# Design review: a minibinder against autophagy-related protein 17

The starting design was a helical minibinder of 91 residues, lying mainly along helices of autophagy-related protein 17 from Methanosphaera.

Target sequence: MDEGGICSNCNNELVVINNKIYIKNLYESLYAMNDSINTTMEDAQTTKEEIEFYLNHPSRIFMLSKSEKQKILNDISTQKKALVNFTDSLYDIVNDPIQVQALKSMDDIFGDMETKLNDALLMAREQMVITTQYESLVKSDDYKNTNAEFEVREYHEIIDNFYNGLLEEDIDDFEESKHELDCNPQLQDTFLNNVLDTEKELTSTKEILLNEFTTEKLYYLKQYDDVCGDIEEKLQRTYSKMDEILEVIDRIKTYINSLKNKEEVEDSNLSLNNGRVLDL

Starting binder sequence: MAKKLKKKLEMLEEELKNGNSESKKRAAVFDIISEMMKIIGEMGKGPLSAKYQLKLRKLRRSLPTMDLDEIKEKVEEIVEEYIEKVEEMEE

Modelled complex:
């Protein structure tokens, strides 16, 4: 960077950069502004990533003491003030035609500063949104009120996992199993015990679901259907599938008991192969 | 997968022994329990997995007020019972 002279017409100090002449004070002002924008945008991106982590892991905030939360709120207040001041200063530049012209006069050195300024304004607005979300998380005295979407998503995941497992416990092939059961009293006992164990587990878990998803809870959860999906529809299809399986179990129990009654009357010496049992 | 759950039990014990503040320990325990629930969902589907996920979720909701050693003991009981049931079914 070469040192320039003084302009004889305007008395401004000049500087020579890449064989072009510029006003030194303007160059130094734009250099400082460009550096400030770069630093602010880098800091904003780092802070955004950190905040997004806590928004996805609210337990890291919810469990903090009141004094720890207050420290975070003080830091947020400072950050929000800095974002407002930064945004205001950029708006002042954009709304001043003389300053916009000055930005464009140095595009050869700093690049498209008008585009860069607009990108910084967008980033500052996005940062203010996520910082406000973070502030709301930190101010919450009630985990449920602040993290309602997280709780709803977790319920959806648990119900989906349950339902998908019910599809895998399909015993619709009862008719295929009948021939193995007809002549094997030990297999009949083993199969009966397995379906009774399955019935017990389904009934126990259904009671747990009914106790968890009361009418009041469902009313609350349904507020999130547009975001998370229809929770009541998922529950109803799950209960319907459970009832379907329980109905099949009842048919199996009736059939096996009819076989046991017949075999109690008949003298049976049949040797039976180790049969297959219901795979749970 | 059962090995993953047993590792989380070890992490839970180590977290209660470190020098972190009570609030940081509770936050870490919350996350460990949440990870255990995810692992249980991956180990199996259906009534058994959902039952133990809901048990852990109920216990996790007590974290702000329940003694950390009591939570540790109850988490260990729930997770070990689940592992035993899964291993019995896979024999």
């Amino acid at each position: 960077m070469d040192e320039g002279g003084i302009c004889s017409n305007c008395n401004n100090e000049l500087v020579v950069i890449n064989n072009k002449i510029y006003i030194k004070n303007l160059y130094e002002s734009l250099y400082a502004m460009n550096d400030s924008i770069n630093t602010t945008m880098e800091d904003a991106q780092t802070t955004k990533e950190e905040i997004e982590f806590y928004l996805n892991h609210p337990s890291r905030i919810f469990m903090l003491s009141k004094s720890e939360k207050q420290k975070i709120l003080n830091d947020i207040s400072t950050q929000k003030k800095a974002l407002v001041n930064f945004t205001d200063s950029l708006y002042d530049i954009v709304n001043d035609p003389i300053q916009v012209q000055a930005l464009k006069s140095m595009d050869d050195i700093f690049g498209d500063m008008e585009t860069k300024l607009n990108d910084a304004l967008l980033m500052a607005r996005e940062q203010m949104v996520i910082t406000t979300q973070y502030e709301s998380l930190v101010k919450s005295d009630d985990y449920k009120n602040t993290n309602a979407e997280f709780e709803v998503r977790e319920y959806h995941e648990i119900i989906d996992n349950f339902y998908n497992g019910l599809l895998e416990e399909d015993i619709d092939d009862f008719e295929e199993s009948k021939h193995e059961l007809d002549c094997n009293p030990q297999l009949q006992d083993t199969f009966l015990n397995n379906v009774l164990d399955t019935e017990k587990e389904l009934t126990s878990t259904k009671e747990i679901l009914l106790n968890e998803f009361t009418t009041e809870k469902l009313y609350y959860l349904k507020q999130y259907d547009d975001v998370c999906g229809d929770i009541e529809e998922k529950l109803q299809r799950t209960y319907s599938k459970m009832d379907e399986i329980l109905e099949v179990i009842d048919r199996i129990k009736t059939y096996i008991n009819s076989l046991k009654n017949k075999e109690e009357v008949e003298d049976s010496n049949l040797s039976l192969n180790n049969g297959r049992v219901l795979d749970l | 997968m059962a090995k993953k759950l047993k590792k989380k039990l070890e992490m839970l014990e180590e977290e209660l022994k470190n020098g972190n503040s009570e609030s940081k320990k509770r936050a870490a325990v919350f996350d460990i329990i949440s990870e255990m629930m995810k692992i249980i969902g991956e180990m199996g589907k259906g009534p058994l997995s959902a039952k133990y996920q809901l048990k852990l979720r109920k216990l996790r909701r007590s974290l702000p007020t329940m003694d950390l050693d009591e939570i540790k003991e109850k988490v260990e009981e729930i997770v070990e019972e689940y592992i035993e049931k899964v291993e019995e079914m896979e024999e």

The binder's third helix made most of the contact. Its Pro47, Ala50 and Leu54 covered a nonpolar target patch that included Ile158, Phe162 and Ile208. Further along, its Arg57, Arg60 and Arg61 formed salt bridges with an acidic region made of target Glu151, Glu154 and Glu212. The second helix added contacts alongside, and the loop between the two helices rested on target Asn161.

All structures and binding outcomes here were computed, and none was tested by experiment. Each mutant was compared with the incumbent, the best design up to that point.

## Alanine 27 to aspartate, leucine 54 to aspartate

Binder Ala27, in the second helix, grazed target Arg60, while Leu54 lay against target Ile158 and Ile208. Predicted affinity fell sharply, and the mutant could not be placed reliably. Putting a charge into the nonpolar patch was a likely cause, though neither substitution was tested alone.

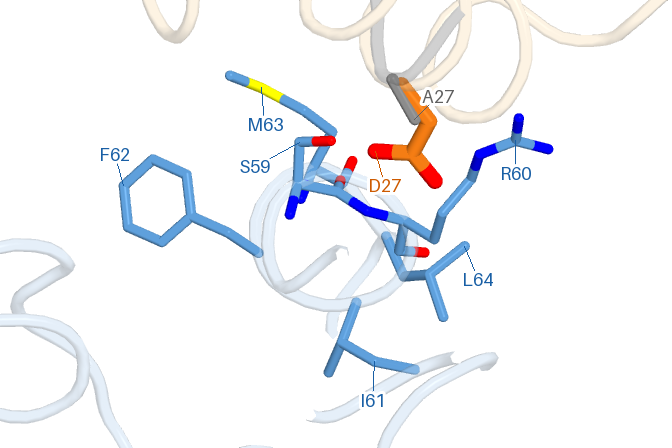
Alanine 27 to aspartate, overlaid on the earlier pose near target Arg60 and Met63, with the old side chain gray, the new one orange and target residues blue. Dashes in these pictures mark polar contacts in a single prediction; only those that persist from model to model count as bonds in the text.

## Serine 23 to asparagine, phenylalanine 30 to alanine

In the binder's second helix, Ser23 had no lasting contact and Phe30 leaned on target Met63. The modelled interaction got weaker. Neither new residue engaged the target, which suggested that the lost aromatic packing mattered.

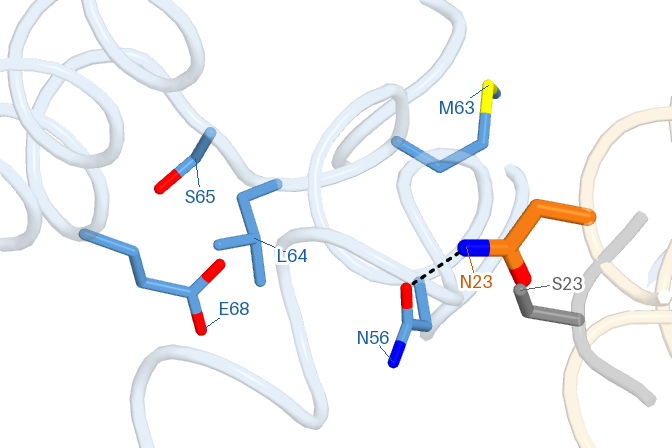
Serine 23 to asparagine, near target Asn56, Met63 and Glu68.

## Arginine 26 to leucine, arginine 60 to proline

Binder Arg26 had no regular partner on the target, whereas binder Arg60 paired with target Glu154. Predicted affinity was far lower, with no dependable pose. Proline removed a positive charge and probably also distorted the third helix.

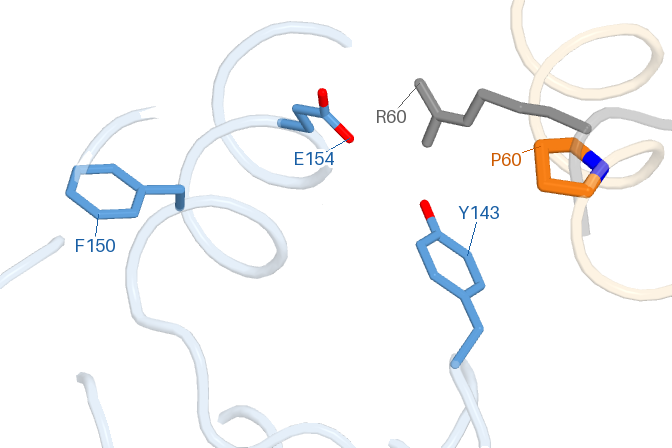
Binder arginine 60 to proline, near target Tyr143, Phe150 and Glu154.

## Lysine 51 to tryptophan, arginine 61 to tyrosine

Binder Lys51 bridged to target Glu201 and touched Ile208. Binder Arg61 paired with target Glu212, close to the similarly positive Lys217. The modelled interaction became much weaker, and no trustworthy complex emerged. Trading two salt-bridging residues for bulky rings may have cost both attraction and fit.

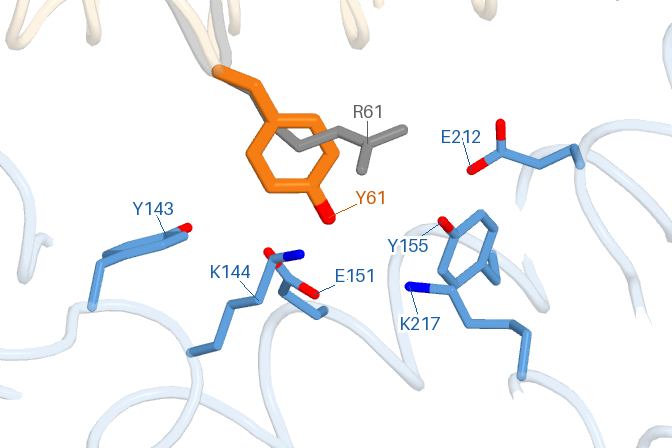
Arginine 61 to tyrosine, overlaid on the earlier pose near target Tyr155, Glu212 and Lys217.

## Serine 49 to threonine, arginine 60 to tyrosine, arginine 61 to threonine

Binder Ser49 brushed target Asn161, and the arginines paired with target Glu154 and Glu212. These substitutions greatly lowered predicted affinity. Binder Tyr60 settled against target Arg60, while neither threonine held a contact. Losing both salt bridges plausibly outweighed the new packing.

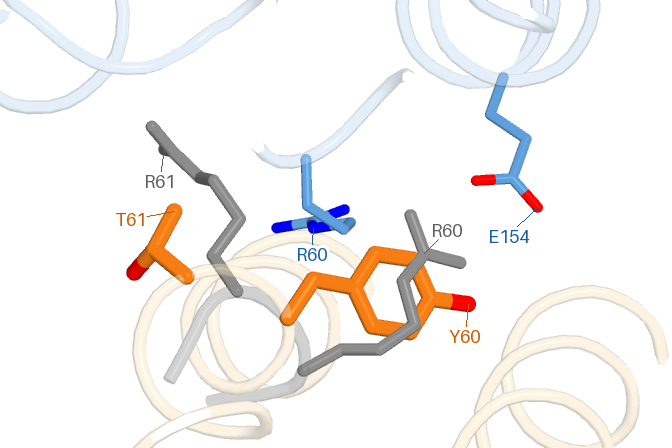
Arginine 61 to threonine and arginine 60 to tyrosine, near target Arg60 and Glu154, with the old binder overlaid on the new pose.

## Serine 21 to phenylalanine, leucine 54 to serine, leucine 63 to phenylalanine

Of these binder residues, only Leu54 consistently met the target, at Ile158 and Ile208. The modelled interaction was far weaker, leaving the pose uncertain. Like aspartate earlier, a small polar serine probably suited the patch poorly, although the phenylalanines could also have contributed.

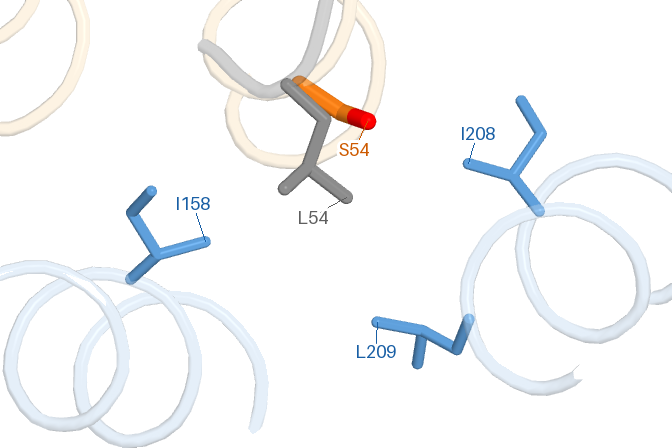
Leucine 54 to serine, overlaid on the earlier pose near target Ile158, Ile208 and Leu209.

## Arginine 57 to lysine, arginine 60 to lysine, arginine 61 to glutamate

Binder Arg57 bridged to target Glu151 and Glu154 and hydrogen-bonded to Tyr155. Binder Arg60 shared Glu154, and Arg61 sat by target Glu212 and Lys217. Predicted affinity rose, and this mutant became the incumbent.

Each lysine paired with both Glu151 and Glu154. Binder Glu61 formed a salt bridge with target Lys217 and a hydrogen bond with Tyr155, despite lying near the negative Glu212. Together, the substitutions seemed to match this mixed set of charges better.

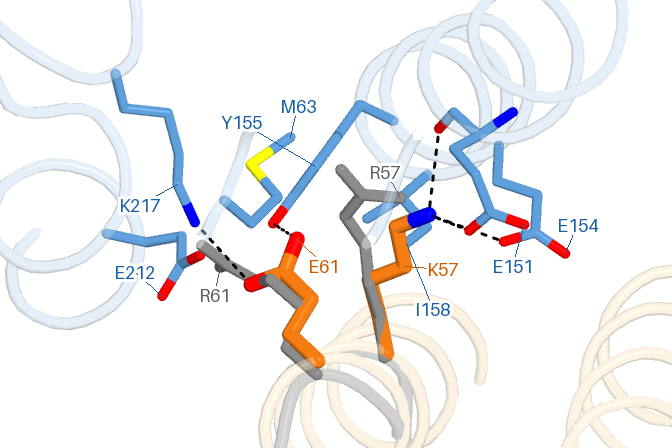
Arginine 57 to lysine and arginine 61 to glutamate, near target Glu151, Glu154, Tyr155 and Lys217, with the old binder overlaid on the new pose.

## Proline 47 to threonine, lysine 57 to tyrosine

Binder Pro47 now touched target Phe162 and Gly165, and Lys57 held target Glu151 and Glu154. The modelled interaction weakened. Thr47 kept the proline's partners, and Tyr57 hydrogen-bonded to target Arg60, but the neutral ring gave up the lysine's salt bridges, which was the likelier cost.

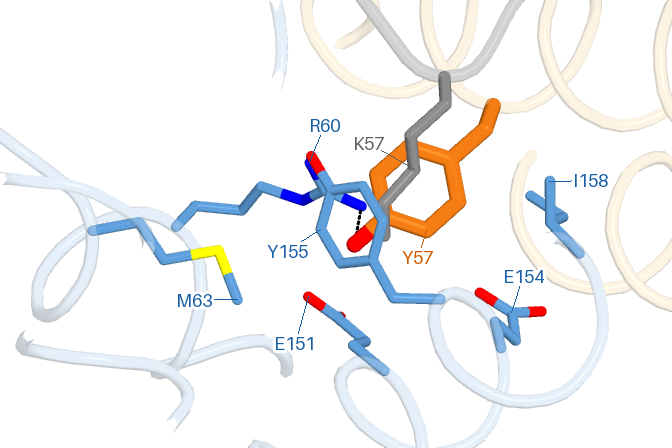
Lysine 57 to tyrosine, near target Arg60, Glu151, Glu154 and Tyr155.

## Alanine 50 to leucine, lysine 51 to arginine

Binder Ala50 rested on target Asn161 and Phe162, while Lys51 only skimmed target Phe162, Glu201 and Ile208. The modelled interaction got stronger, and both substitutions were carried forward.

In a shifted pose, Leu50 spanned target Phe162 and Leu209. Arg51 bridged to target Glu201 and hydrogen-bonded to Thr205. Fuller nonpolar packing, the new polar contacts or both could have produced the gain.

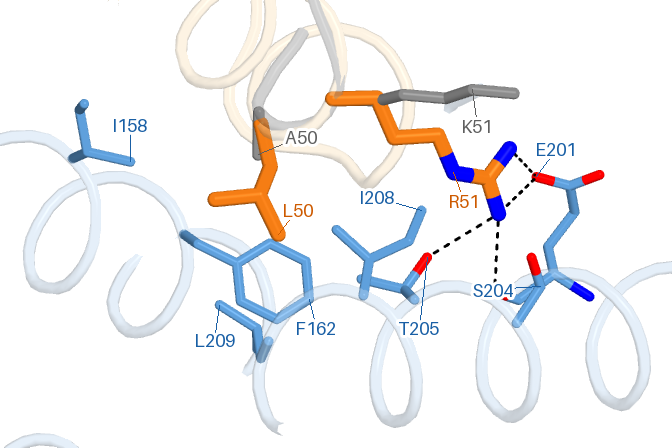
Lysine 51 to arginine and alanine 50 to leucine, near target Phe162, Glu201, Thr205 and Leu209, with the old binder overlaid on the new pose.

## Proline 47 to arginine, leucine 54 to isoleucine, lysine 58 to threonine

Binder Pro47 nestled against target Phe162, Leu278 and Leu280. Leu54 touched target Ile158, and Lys58 paired with target Glu212. Predicted affinity was lower.

Arg47 gained salt bridges to target Glu169 and Glu201, and Ile54 remained on the patch. However, Thr58 hardly reached Glu212, and binder Gly41, Gly44 and Lys45 let go of target Asn161. Those losses apparently exceeded the gains.

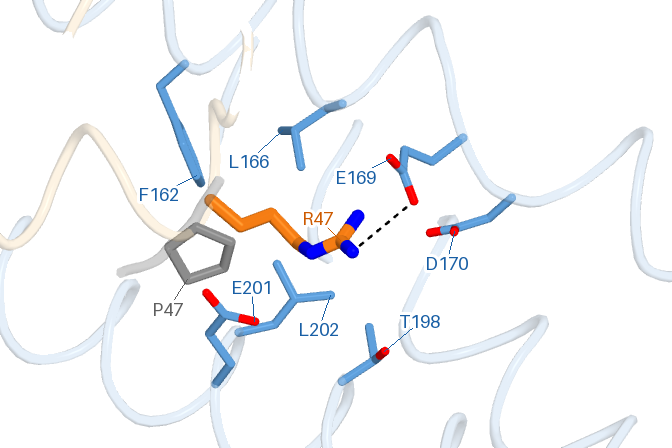
Proline 47 to arginine, near target Phe162, Glu169 and Glu201.

## Arginine 26 to alanine, leucine 48 to phenylalanine

Binder Arg26 just reached target Met63, and Leu48 had no stable contact. This pair weakened the modelled interaction. Ala26 lay against Met63, and Phe48 grazed target Glu201. The contacts with target Asn161 disappeared again, suggesting an indirect effect on the binder's loop.

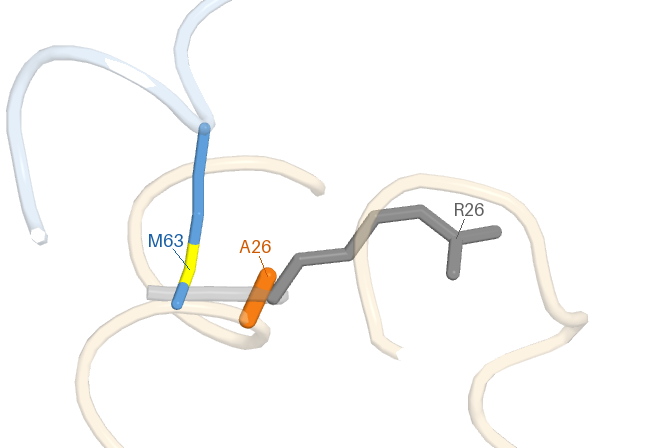
Arginine 26 to alanine, beside target Met63.

## Arginine 51 to lysine, leucine 63 to tyrosine

Binder Arg51 engaged target Glu201, Thr205 and Ile208, while binder Leu63 brushed target Met63. Predicted affinity was higher, making this the incumbent. The pose shifted, and neither new side chain kept a target contact, so the contacts did not explain the gain. Arg51 was evidently dispensable in this setting.

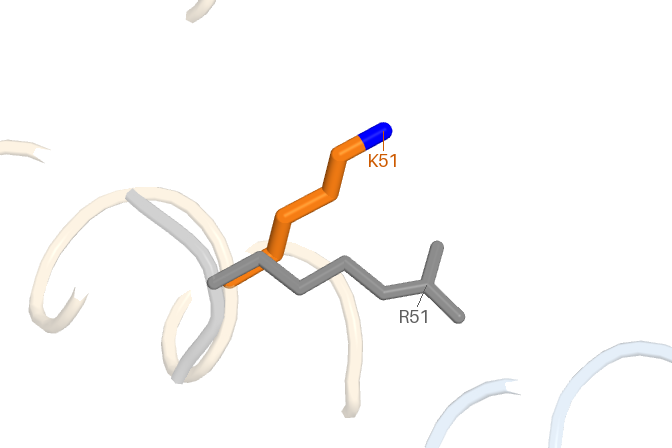
Arginine 51 to lysine, with the old binder overlaid on the new pose and no target residue close enough to draw.

## Glycine 44 to alanine, leucine 50 to methionine

The backbone of binder Gly44, in the loop, hydrogen-bonded to target Asn161, and Leu50 covered target Phe162 and Leu209. Predicted affinity dropped. Met50 additionally reached target Ile158 and Thr205, but binder residues 41, 44 and 45 lost Asn161. The loop may have needed glycine's backbone freedom.

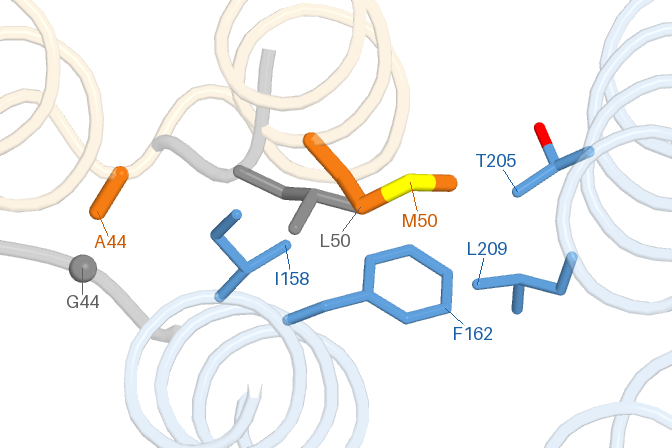
Leucine 50 to methionine and glycine 44 to alanine, with target Ile158, Phe162, Thr205 and Leu209.

## Lysine 57 to asparagine, lysine 58 to phenylalanine

Binder Lys57 paired with target Glu151 and Glu154, whereas Lys58 now scarcely met target Glu212. A much weaker modelled interaction followed. The binder shifted, with Asn57 hydrogen-bonding to target Tyr155 and Phe58 lying on Glu212. As with tyrosine at 57, removing positive charge from this acidic region was the probable penalty.

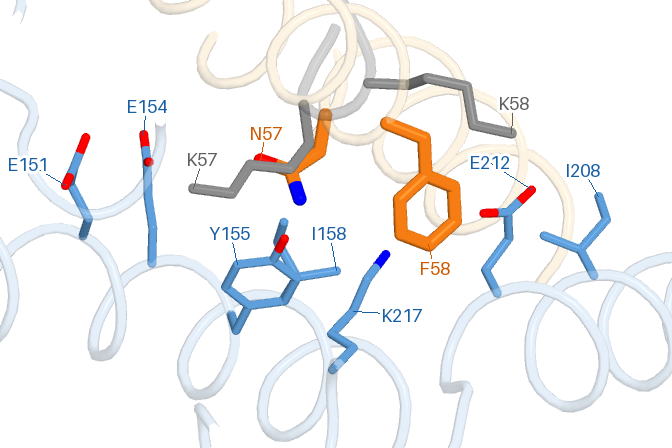
Lysine 57 to asparagine and lysine 58 to phenylalanine, near target Glu151, Glu154, Tyr155 and Glu212.

## Serine 34 to tryptophan, lysine 45 to phenylalanine

Binder Ser34, in the second helix, touched target Phe150 and hydrogen-bonded to Glu154. The loop's Lys45 ran along target Asn161, Asn164 and Gly165 to pair with Glu168. Predicted affinity fell steeply.

In the altered pose, Trp34 retained only Phe150, and Phe45 found no lasting partner. The rings probably could not make up for the polar contacts they replaced.

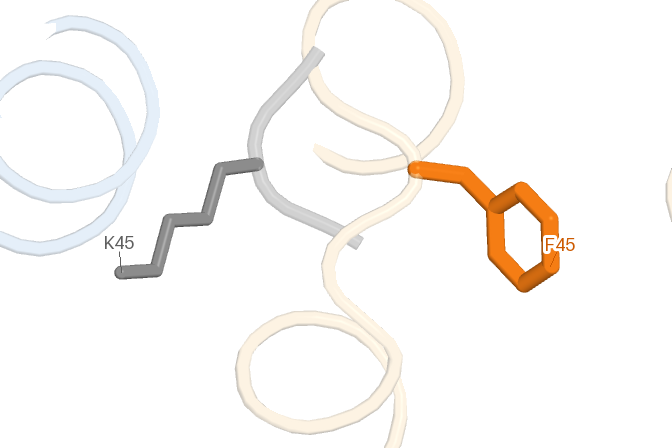
Lysine 45 to phenylalanine, with the old binder overlaid on the new pose and no target residue near enough to show.

## Leucine 54 to phenylalanine, glutamate 61 to phenylalanine

Binder Leu54 lay on target Ile158 and Glu212, and Glu61 engaged target Tyr155 and Lys217. The modelled interaction was weaker.

The pose moved as Phe54 spread across a wider target surface, including Leu209 and Phe213, and Phe61 met target Arg60, Met63 and Glu151. The added packing seemingly did not repay the loss of the glutamate's salt bridge and hydrogen bond.

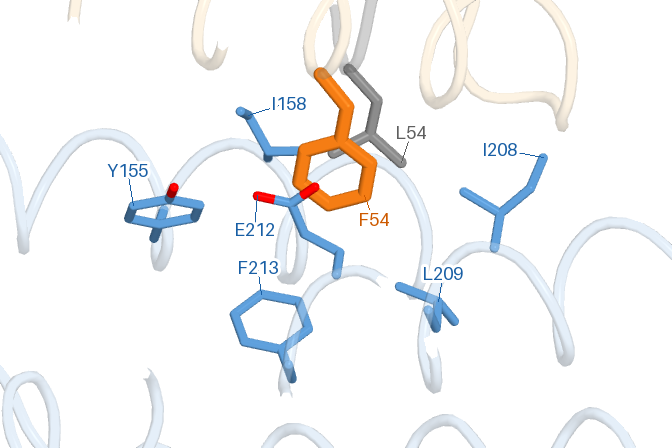
Leucine 54 to phenylalanine, near target Tyr155, Ile158, Ile208, Leu209 and Phe213.

## The best design and what the predictions favored

The best design carried alanine 50 to leucine, arginines 57 and 60 to lysine, arginine 61 to glutamate and leucine 63 to tyrosine. Its predicted affinity was far higher than the starting design's, and its interface was modelled with confidence.

Final binder sequence: MAKKLKKKLEMLEEELKNGNSESKKRAAVFDIISEMMKIIGEMGKGPLSLKYQLKLKKLKESYPTMDLDEIKEKVEEIVEEYIEKVEEMEE

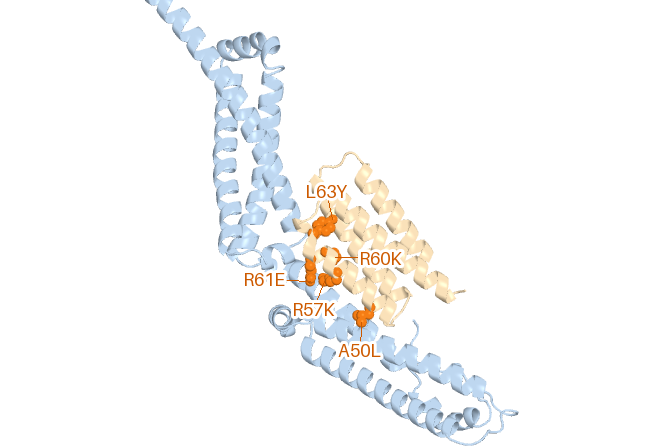
The whole final complex, with the target pale blue, the binder pale orange and side chains that differ from the start as orange spheres.

Because substitutions always came in groups, preferences at single positions remained inferences. On the binder's third helix, the predictions favored proline at 47 and medium-sized nonpolar side chains, here leucines, at 50 and 54, covering target Ile158, Phe162 and Leu209. They favored lysines at 57 and 60 against target Glu151 and Glu154, with glutamate at 61 facing target Tyr155 and Lys217.

Elsewhere, the favored binder kept Gly41 and Gly44 for backbone hydrogen bonds to target Asn161, and Lys45 for target Glu168. Its aromatic Phe30, small polar Ser34 and nonpolar Met37 lined target Phe150, Glu151 and Glu154.

The predictions disfavored mutants with a polar residue at 54, a neutral one at 57 or 60, an aromatic ring at 61, or bulky rings at 34 and 45. Added contacts elsewhere never raised predicted affinity when the backbone hydrogen bonds to target Asn161 were lost.